# Nanobody substitutions against a DUF4259 protein

The target was a DUF4259 domain-containing protein from Blastopirellula, or possibly one domain of it.

Target sequence: MGTFGTGVFDNDGALDFVCEMVSQLTDKINTCFEDGSADLEEEGDAVLLPAVAVISLLAKNCHAAPPDLEVIYSWRERFLAIYDQQIDDLDPEPAYKAERRQVVEATFEDLVTLAKMFAEE

Starting nanobody, numbered sequentially: QVQLAETGGGLVQPGGARTLSCAASESLDNINRMGWYRQAPGKPRELVAEINRKGRTLYGDSLKGRFTISRDNAANTVNLQMNNLAPEDTALYYCNAEVKRSGRYKVYWGQGTQVTVSS

Here is the predicted structure of the unmutated complex.
């Protein structure tokens, strides 16, 4: 177990802690897809998408390695399919629908960018 | 490492039907989900369908209900029934699988099988 700096996360123990948090969030995201709670009326907006964003915060600010790129790409394609198929059932304003889709895309793209940076290390 | 083998591709006439099959090297009970993606020349790879261990399905937005994914646990395969095929369905079709190993999720891909819709 090593220490490599003075920051709160600059040791192997702290990295193990935050990597376990990423693992738990990843399990939560995958459970949402598995049990159908990724639907927009269920936990898609309230849990799945925020969990993706929190993983990005942990990667960016806490040195936590994100999931593999192929996992994140799969999440993006699957959630966008859910979004595109279900958003109109919520009767949204057209501007909200378009702007929210861009937020969804950016949320996944932020994590993709971080995962690529970690893969280059 | 999960190995995936796609079969069932080929040339088909517009309006025709075709079934793709993906055989996995591990029991489907040990695979969290399997799915089909496709990639046409010059286009990004897109989701066609997926099915998880519980039988829950998700379909890509562009399919208009023409495709059906199913599991065959006895054959250890996931099958994609494609009906009313059109030239826009011409693509290389890839099977993928997601498993959890040692606390991490991994995605594996087959080599793909070509479906070509032409008169």
């Amino acid at each position: 177990m090593g220490t490599f700096g003075t920051g709160v996360f600059d040791n192997d123990g702290a990295l193990d802690f935050v990597c376990e948090m990423v693992s738990q969030l990843t399990d939560k995201i995958n459970t949402c897809f598995e049990d159908g709670s990724a639907d927009l009326e269920e936990e898609g907006d309230a849990v799945l998408l925020p969990a993706v964003a929190v993983i990005s915060l942990l990667a960016k600010n806490c040195h936590a390695a994100p999931p593999d790129l192929e996992v994140i790409y799969s999440w993006r394609e699957r959630f966008l399919a859910i979004y595109d198929q279900q958003i109109d059932d919520l009767d949204p304003e057209p501007a909200y629908k378009a702007e929210r889709r861009q937020v969804v895309e950016a949320t996944f793209e932020d994590l993709v960018t971080l995962a690529k940076m970690f893969a280059e290390e | 490492q999960v190995q995936l083998a796609e079969t069932g591709g080929g040339l088909v006439q517009p309006g025709g039907a075709r079934t793709l099959s993906c055989a996995a090297s591990e029991s489907l009970d040990n695979i969290n989900r399997m799915g089909w993606y496709r990639q046409a020349p010059g286009k990004p790879r897109e989701l066609v369908a997926e099915i998880n261990r519980k039988g829950r399905t998700l379909y890509g937005d562009s399919l208009k209900g023409r495709f059906t994914i199913s599991r065959d646990n006895a054959a250890n395969t996931v099958n994609l029934q494609m009906n009313n095929l059109a030239p826009e369905d011409t693509a290389l079709y890839y099977c993928n699988a997601e498993v959890k190993r040692s606390g991490r999720y991994k995605v594996y891909w087959g080599q793909g099988t070509q479906v070509t819709v032409s008169s």

All structures, and all gains, losses and neutral effects, were computed rather than measured.

## 1. Candidate N32Y/E98L

N32Y/E98L scored far below the starting design. Binder Asn32 in CDR1 had made no steady contact, and Glu98 in CDR3 had only grazed target Asn30, Val71 and Arg78. The candidate could not be placed reliably on the target, a result those marginal contacts did not explain.

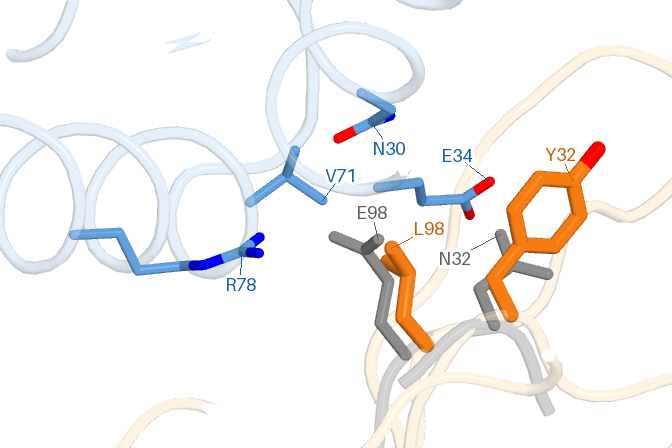
N32Y and E98L, with old side chains gray, new ones orange, and target Asn30, Glu34, Val71 and Arg78 blue. Each close-up shows one of several predicted models, with close polar atoms joined by dashes; a bond that most other predictions lack is treated as absent in the text.

## 2. Candidate N52T/V107I

N52T/V107I was predicted to be beneficial and became the current lead. In CDR2, Thr52 kept the hydrogen bond to target Glu34's backbone and added packing against that residue. In CDR3, Ile107 rested against target Glu70 and Val71, as valine had. Framework Leu47 also gained contact with target Glu77. Closer packing may have helped, but neither substitution was isolated.

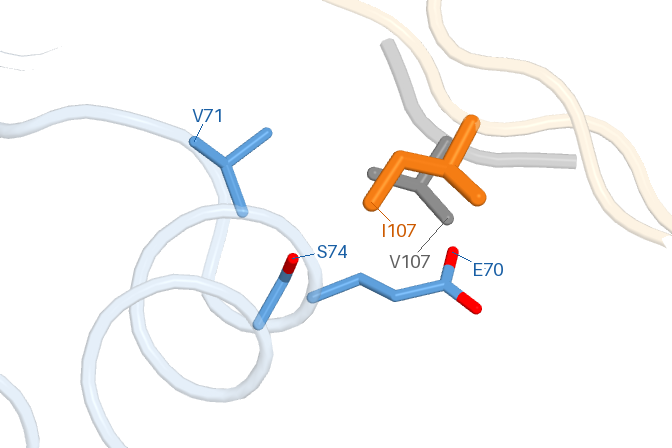
V107I beside target Glu70, Val71 and Ser74.

## 3. Candidate R56V/R104E

R56V/R104E gave a better predicted binder, and both substitutions were carried forward. In CDR2, Val56 gave up arginine's salt bridge to target Asp39 but lay against Asp35 as well as Gly36. In CDR3, Glu104 replaced a salt bridge to target Asp68 with a like-charge encounter. Valine's compact fit may have outweighed these apparent costs, though the contacts left the gain largely unexplained.

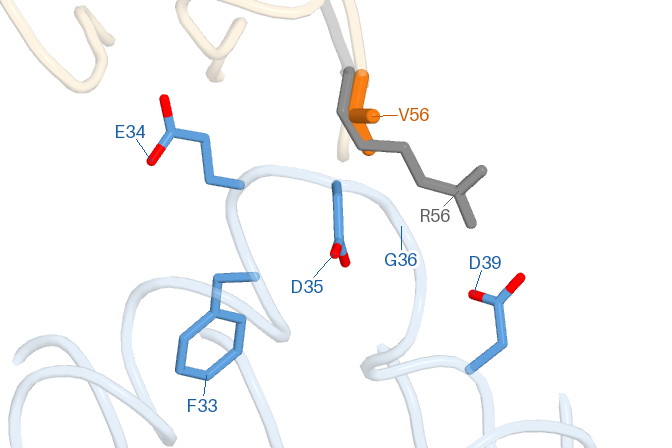
R56V near target Asp35, Gly36 and Asp39.

## 4. Candidate E98L/S102D

E98L/S102D, both in CDR3, scored below the current lead. Leu98 skimmed target Asn30 and Val71 without reaching Arg78, and binder position 102 made no steady contact before or after. Removing a negative charge near target Arg78 may have been the cost.

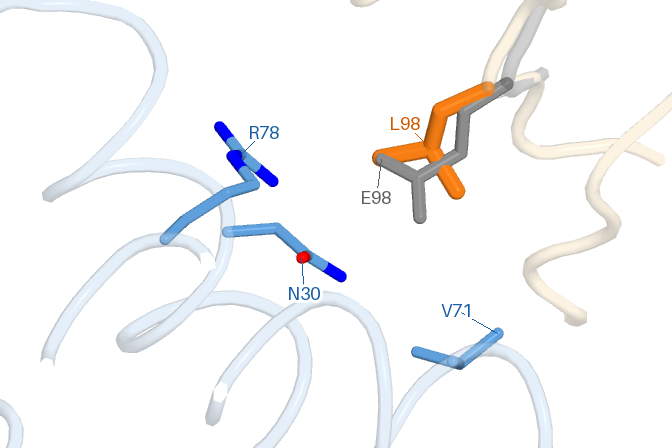
E98L with target Asn30, Val71 and Arg78.

## 5. Candidate L58M/Y59F

With L58M/Y59F in CDR2, the nanobody was predicted to bind more weakly. Leu58 had nestled against target Arg78, Ala81 and Ile82, whereas methionine missed Ala81. Phe59 kept its backbone hydrogen bond to target Gln85. Branched leucine perhaps fitted this nonpolar patch better, although losing tyrosine's hydroxyl could also have mattered.

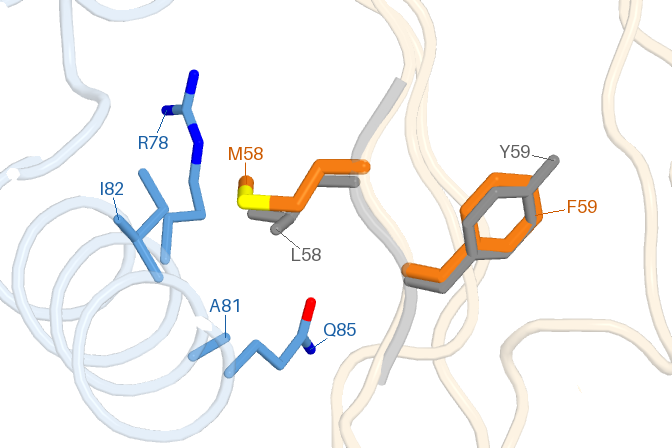
L58M and Y59F beside target Arg78, Ala81, Ile82 and Gln85.

## 6. Candidate K54R/Y59R

The CDR2 pair K54R/Y59R was predicted to be deleterious. Arg54 leaned on target Glu34 and Asp35 as lysine had, and the backbone of binder Arg59 still bonded to target Gln85. These unchanged contacts did not account for the decline.

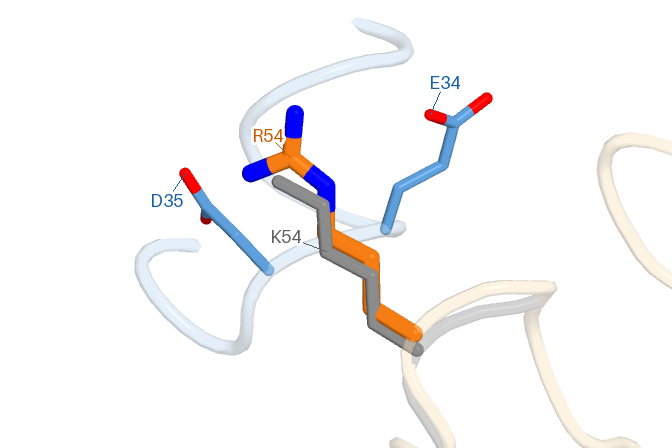
K54R next to target Glu34 and Asp35.

## 7. Candidate Y59V/Y105N

Y59V/Y105N was a far poorer predicted binder than the current lead. In CDR3, Tyr105 had covered target Thr26 and Asn30 while hydrogen-bonding to Asp27; the smaller asparagine offered only a hydrogen bond to Asn30. Binder Val59 retained its backbone bond, so losing the ring at 105 seemed the likelier cause.

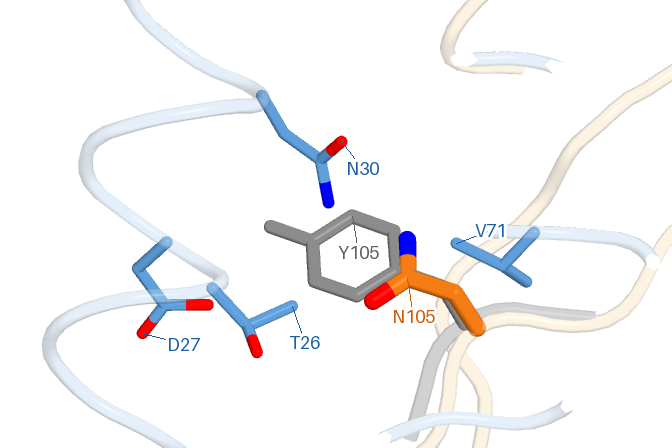
Y105N facing target Thr26, Asp27 and Asn30.

## 8. Candidate R33L/T52N

R33L/T52N scored far below the current lead. In CDR1, Leu33 stayed against target Arg78 and removed a like-charge pairing, but lost arginine's hydrogen bond to target Ser74. Binder Asn52 kept threonine's contacts, while nearby Lys54 and Val56 lost packing with target Glu34 and Asp35, respectively. Either substitution could have loosened the fit.

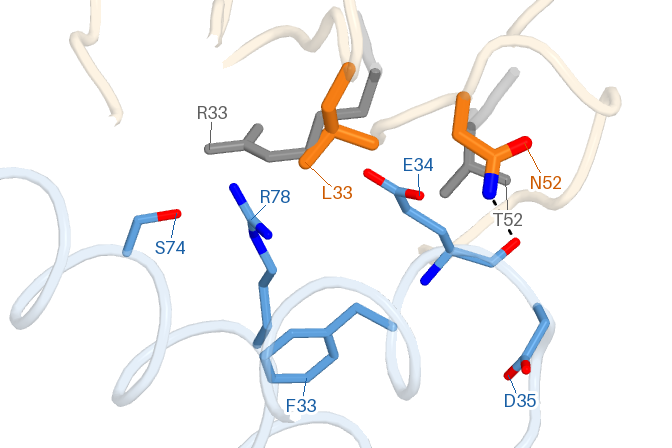
R33L and T52N with target Glu34, Ser74 and Arg78.

## 9. Candidate V56N/L58D

V56N/L58D was expected to be a much weaker binder, and no dependable binding mode emerged. Both substitutions made nonpolar CDR2 contacts polar. Aspartate plausibly suited target Ala81 and Ile82 poorly, since burying a charge against hydrocarbon is costly.

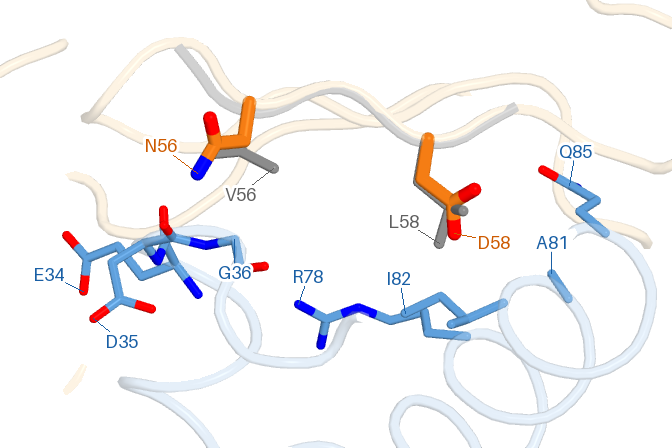
V56N and L58D, laid onto the current lead's pose, near target Asp35, Gly36, Arg78, Ala81 and Ile82.

## 10. Candidate Y105I/K106I

Y105I/K106I was predicted to be strongly deleterious. Binder Ile105 met target Val71 instead of Thr26, Asp27 and Asn30, and binder position 106 lost its faint contact with target Asp68. As in candidate 7, the result suggested that tyrosine's combination of ring and hydroxyl mattered.

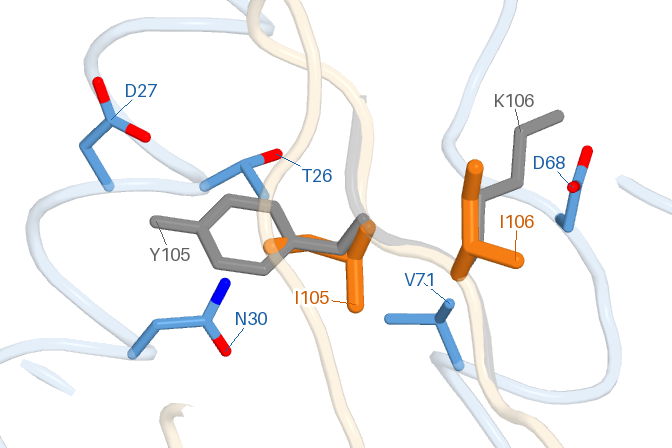
Y105I and K106I with target Thr26, Asp27, Asn30, Asp68 and Val71.

## 11. Candidate L58F/K100W

L58F/K100W scored far below the current lead, and its placement was uncertain. Tryptophan could not reproduce the salt bridge from CDR3 Lys100 to target Asp27, while phenylalanine may have been too bulky for leucine's site. Their effects could not be separated.

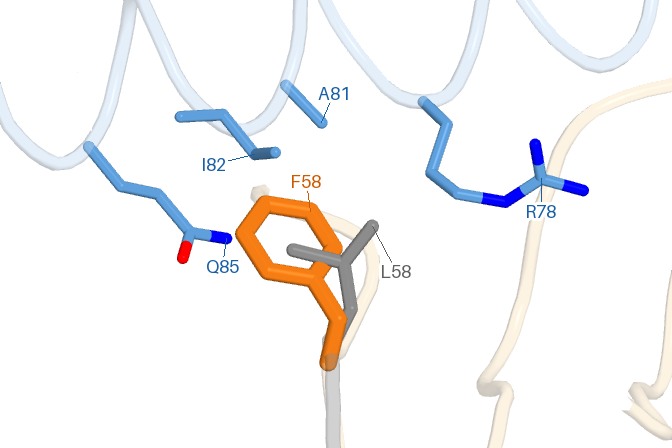
L58F near target Arg78, Ala81 and Ile82.

## 12. Candidate N32Q/E50W

With N32Q/E50W, the nanobody was predicted to bind much more weakly. Binder position 32 remained at the fringe of target Glu34. In CDR2, Trp50 still lay against target Arg78 but lacked glutamate's salt bridge. That loss probably mattered, even though binder Glu98 formed its own bridge to Arg78.

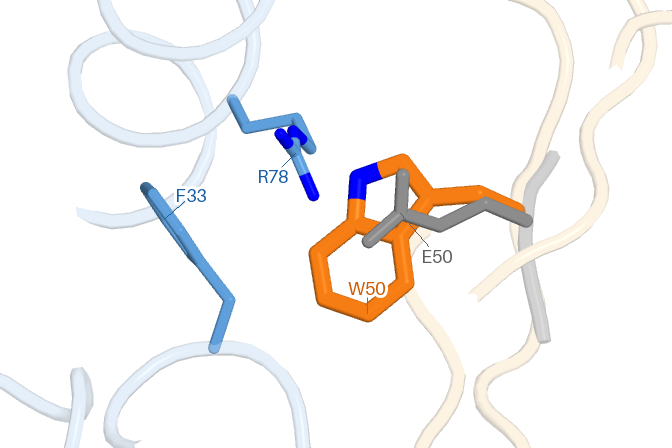
E50W beside target Phe33 and Arg78.

## 13. Candidate T52S/R53G

T52S/R53G was predicted to be roughly neutral and was not adopted. Binder Ser52 preserved threonine's contacts with target Glu34, whereas Gly53 lost a salt bridge to it. That bridge appeared dispensable, unless the substitutions offset each other.

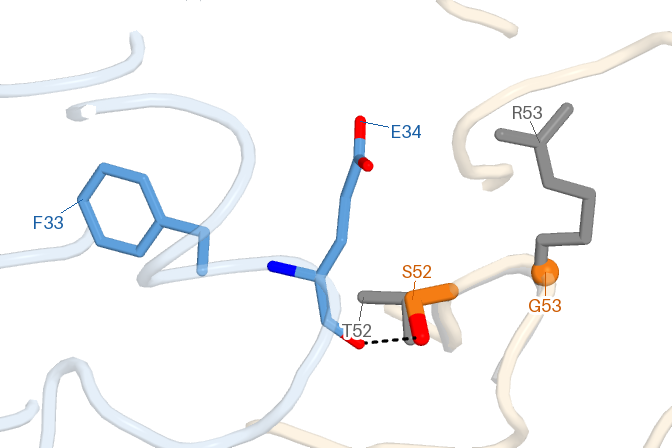
T52S and R53G near target Phe33 and Glu34.

## 14. Candidate R33K/Y105L

R33K/Y105L made a much poorer predicted binder, with no trustworthy model of the complex. Lysine retained the positive charge that had sat near target Arg78, and leucine lacked the hydroxyl for bonding to target Asp27. Without reliable contacts, the cause remained uncertain.

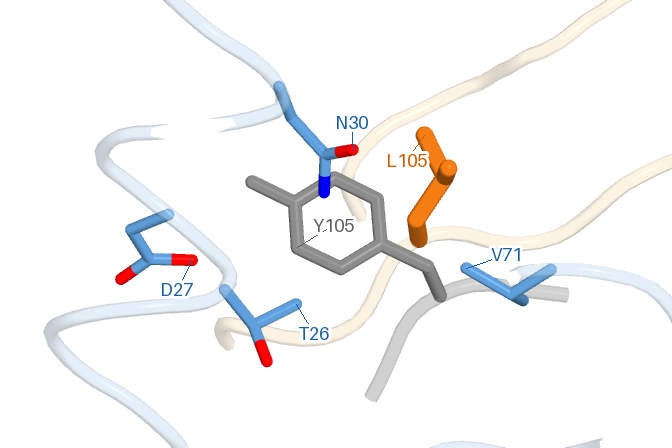
Y105L with target Thr26, Asp27 and Asn30.

## 15. Candidate R33F/S102D

R33F/S102D was predicted to bind more tightly and became the current lead. Binder Phe33 lost the hydrogen bond to target Ser74 but pressed against Arg78 without charge repulsion, perhaps allowing a cation–π interaction. Framework Tyr37 replaced Leu47 against target Glu77. Binder Asp102 made no steady contact, so Phe33 was the more plausible contributor, though it was not tested alone.

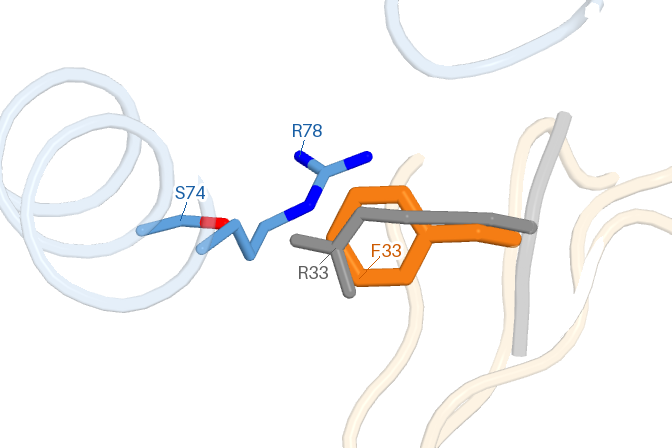
R33F beside target Ser74 and Arg78.

## 16. Candidate V56L/Y59D

V56L/Y59D was expected to be a weaker binder than the new lead. Leu56 only brushed the target from Phe33 to Gly36, and binder Thr52 and Lys54 lost their hold on target Glu34. Binder Asp59 kept the backbone bond. Either substitution may have shifted CDR2.

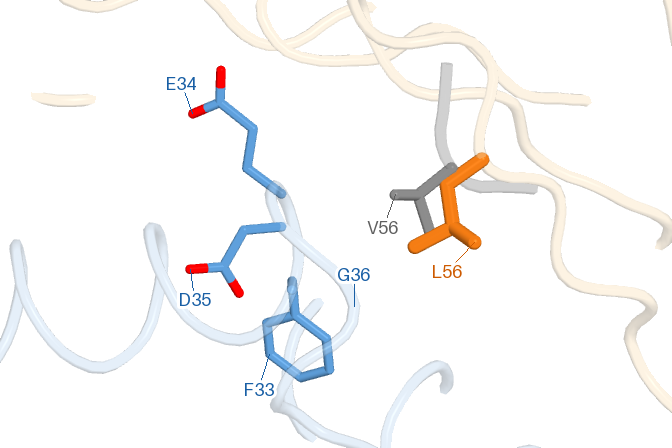
V56L along target Phe33, Glu34, Asp35 and Gly36.

## 17. Candidate F33E/I107Y

F33E/I107Y scored far below the current lead and yielded no convincing binding mode. Glutamate, although complementary in charge to target Arg78, removed the ring that had rested there. Tyrosine may also have crowded target Glu70 and Val71, where isoleucine had fitted.

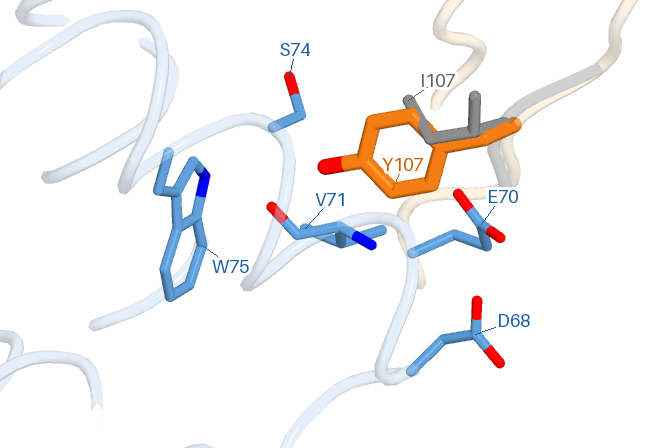
I107Y, laid onto the current lead's pose, near target Glu70, Val71 and Ser74.

## 18. Candidate F33S/V56Y

F33S/V56Y was predicted to be deleterious. The binder's small Ser33 scarcely reached target Arg78, while Tyr56 kept contact with target Gly36 and traded packing against Asp35 for a hydrogen bond to Asp39. The new bond apparently did not repay the lost packing.

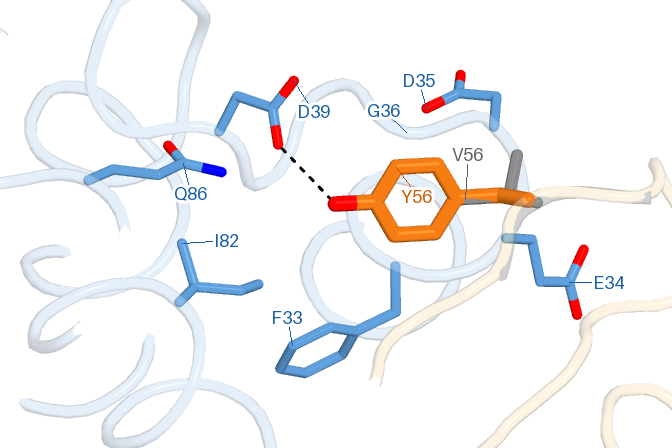
V56Y near target Asp35, Gly36 and Asp39.

## The resulting design and the target's preferences

Candidate 15 was the best overall. Carrying R33F/N52T/R56V/S102D/R104E/V107I, it scored far above the start and had a confidently predicted interface.

Final sequence: QVQLAETGGGLVQPGGARTLSCAASESLDNINFMGWYRQAPGKPRELVAEITRKGVTLYGDSLKGRFTISRDNAANTVNLQMNNLAPEDTALYYCNAEVKRDGEYKIYWGQGTQVTVSS

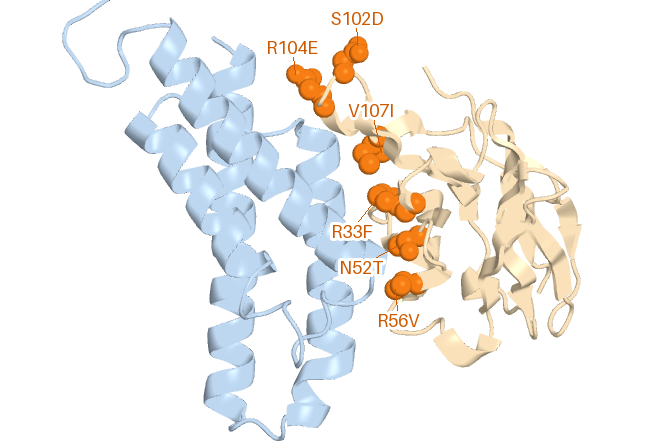
The final complex, with the target pale blue, the binder pale orange and substituted side chains as orange spheres.

The predictions favored surrounding target Arg78 with an aromatic ring at binder position 33, a salt-bridging glutamate at 50 and a leucine at 58 that also reached target Ala81 and Ile82. Along target Glu34 to Gly36, they favored a small hydroxyl-bearing residue at binder position 52 and compact valine at 56. Binder Tyr59 met target Gln85 through its backbone, yet every candidate replacing it scored lower.

In CDR3, the preferred residues were Tyr105 across target Thr26, Asp27 and Asn30, positively charged Lys100 opposite target Asp27, and aliphatic Ile107 against target Glu70 and Val71. Framework Tyr37 and Trp109 added contacts with target Glu77 and Glu70, respectively.

The predictions argued against replacing binder Tyr105 or Glu50, placing charge or a ring at 58, and enlarging Val56 or Ile107. Salt bridges from binder positions 53, 56 and 104 appeared expendable. Because substitutions always came in pairs, each single-position preference remained an inference.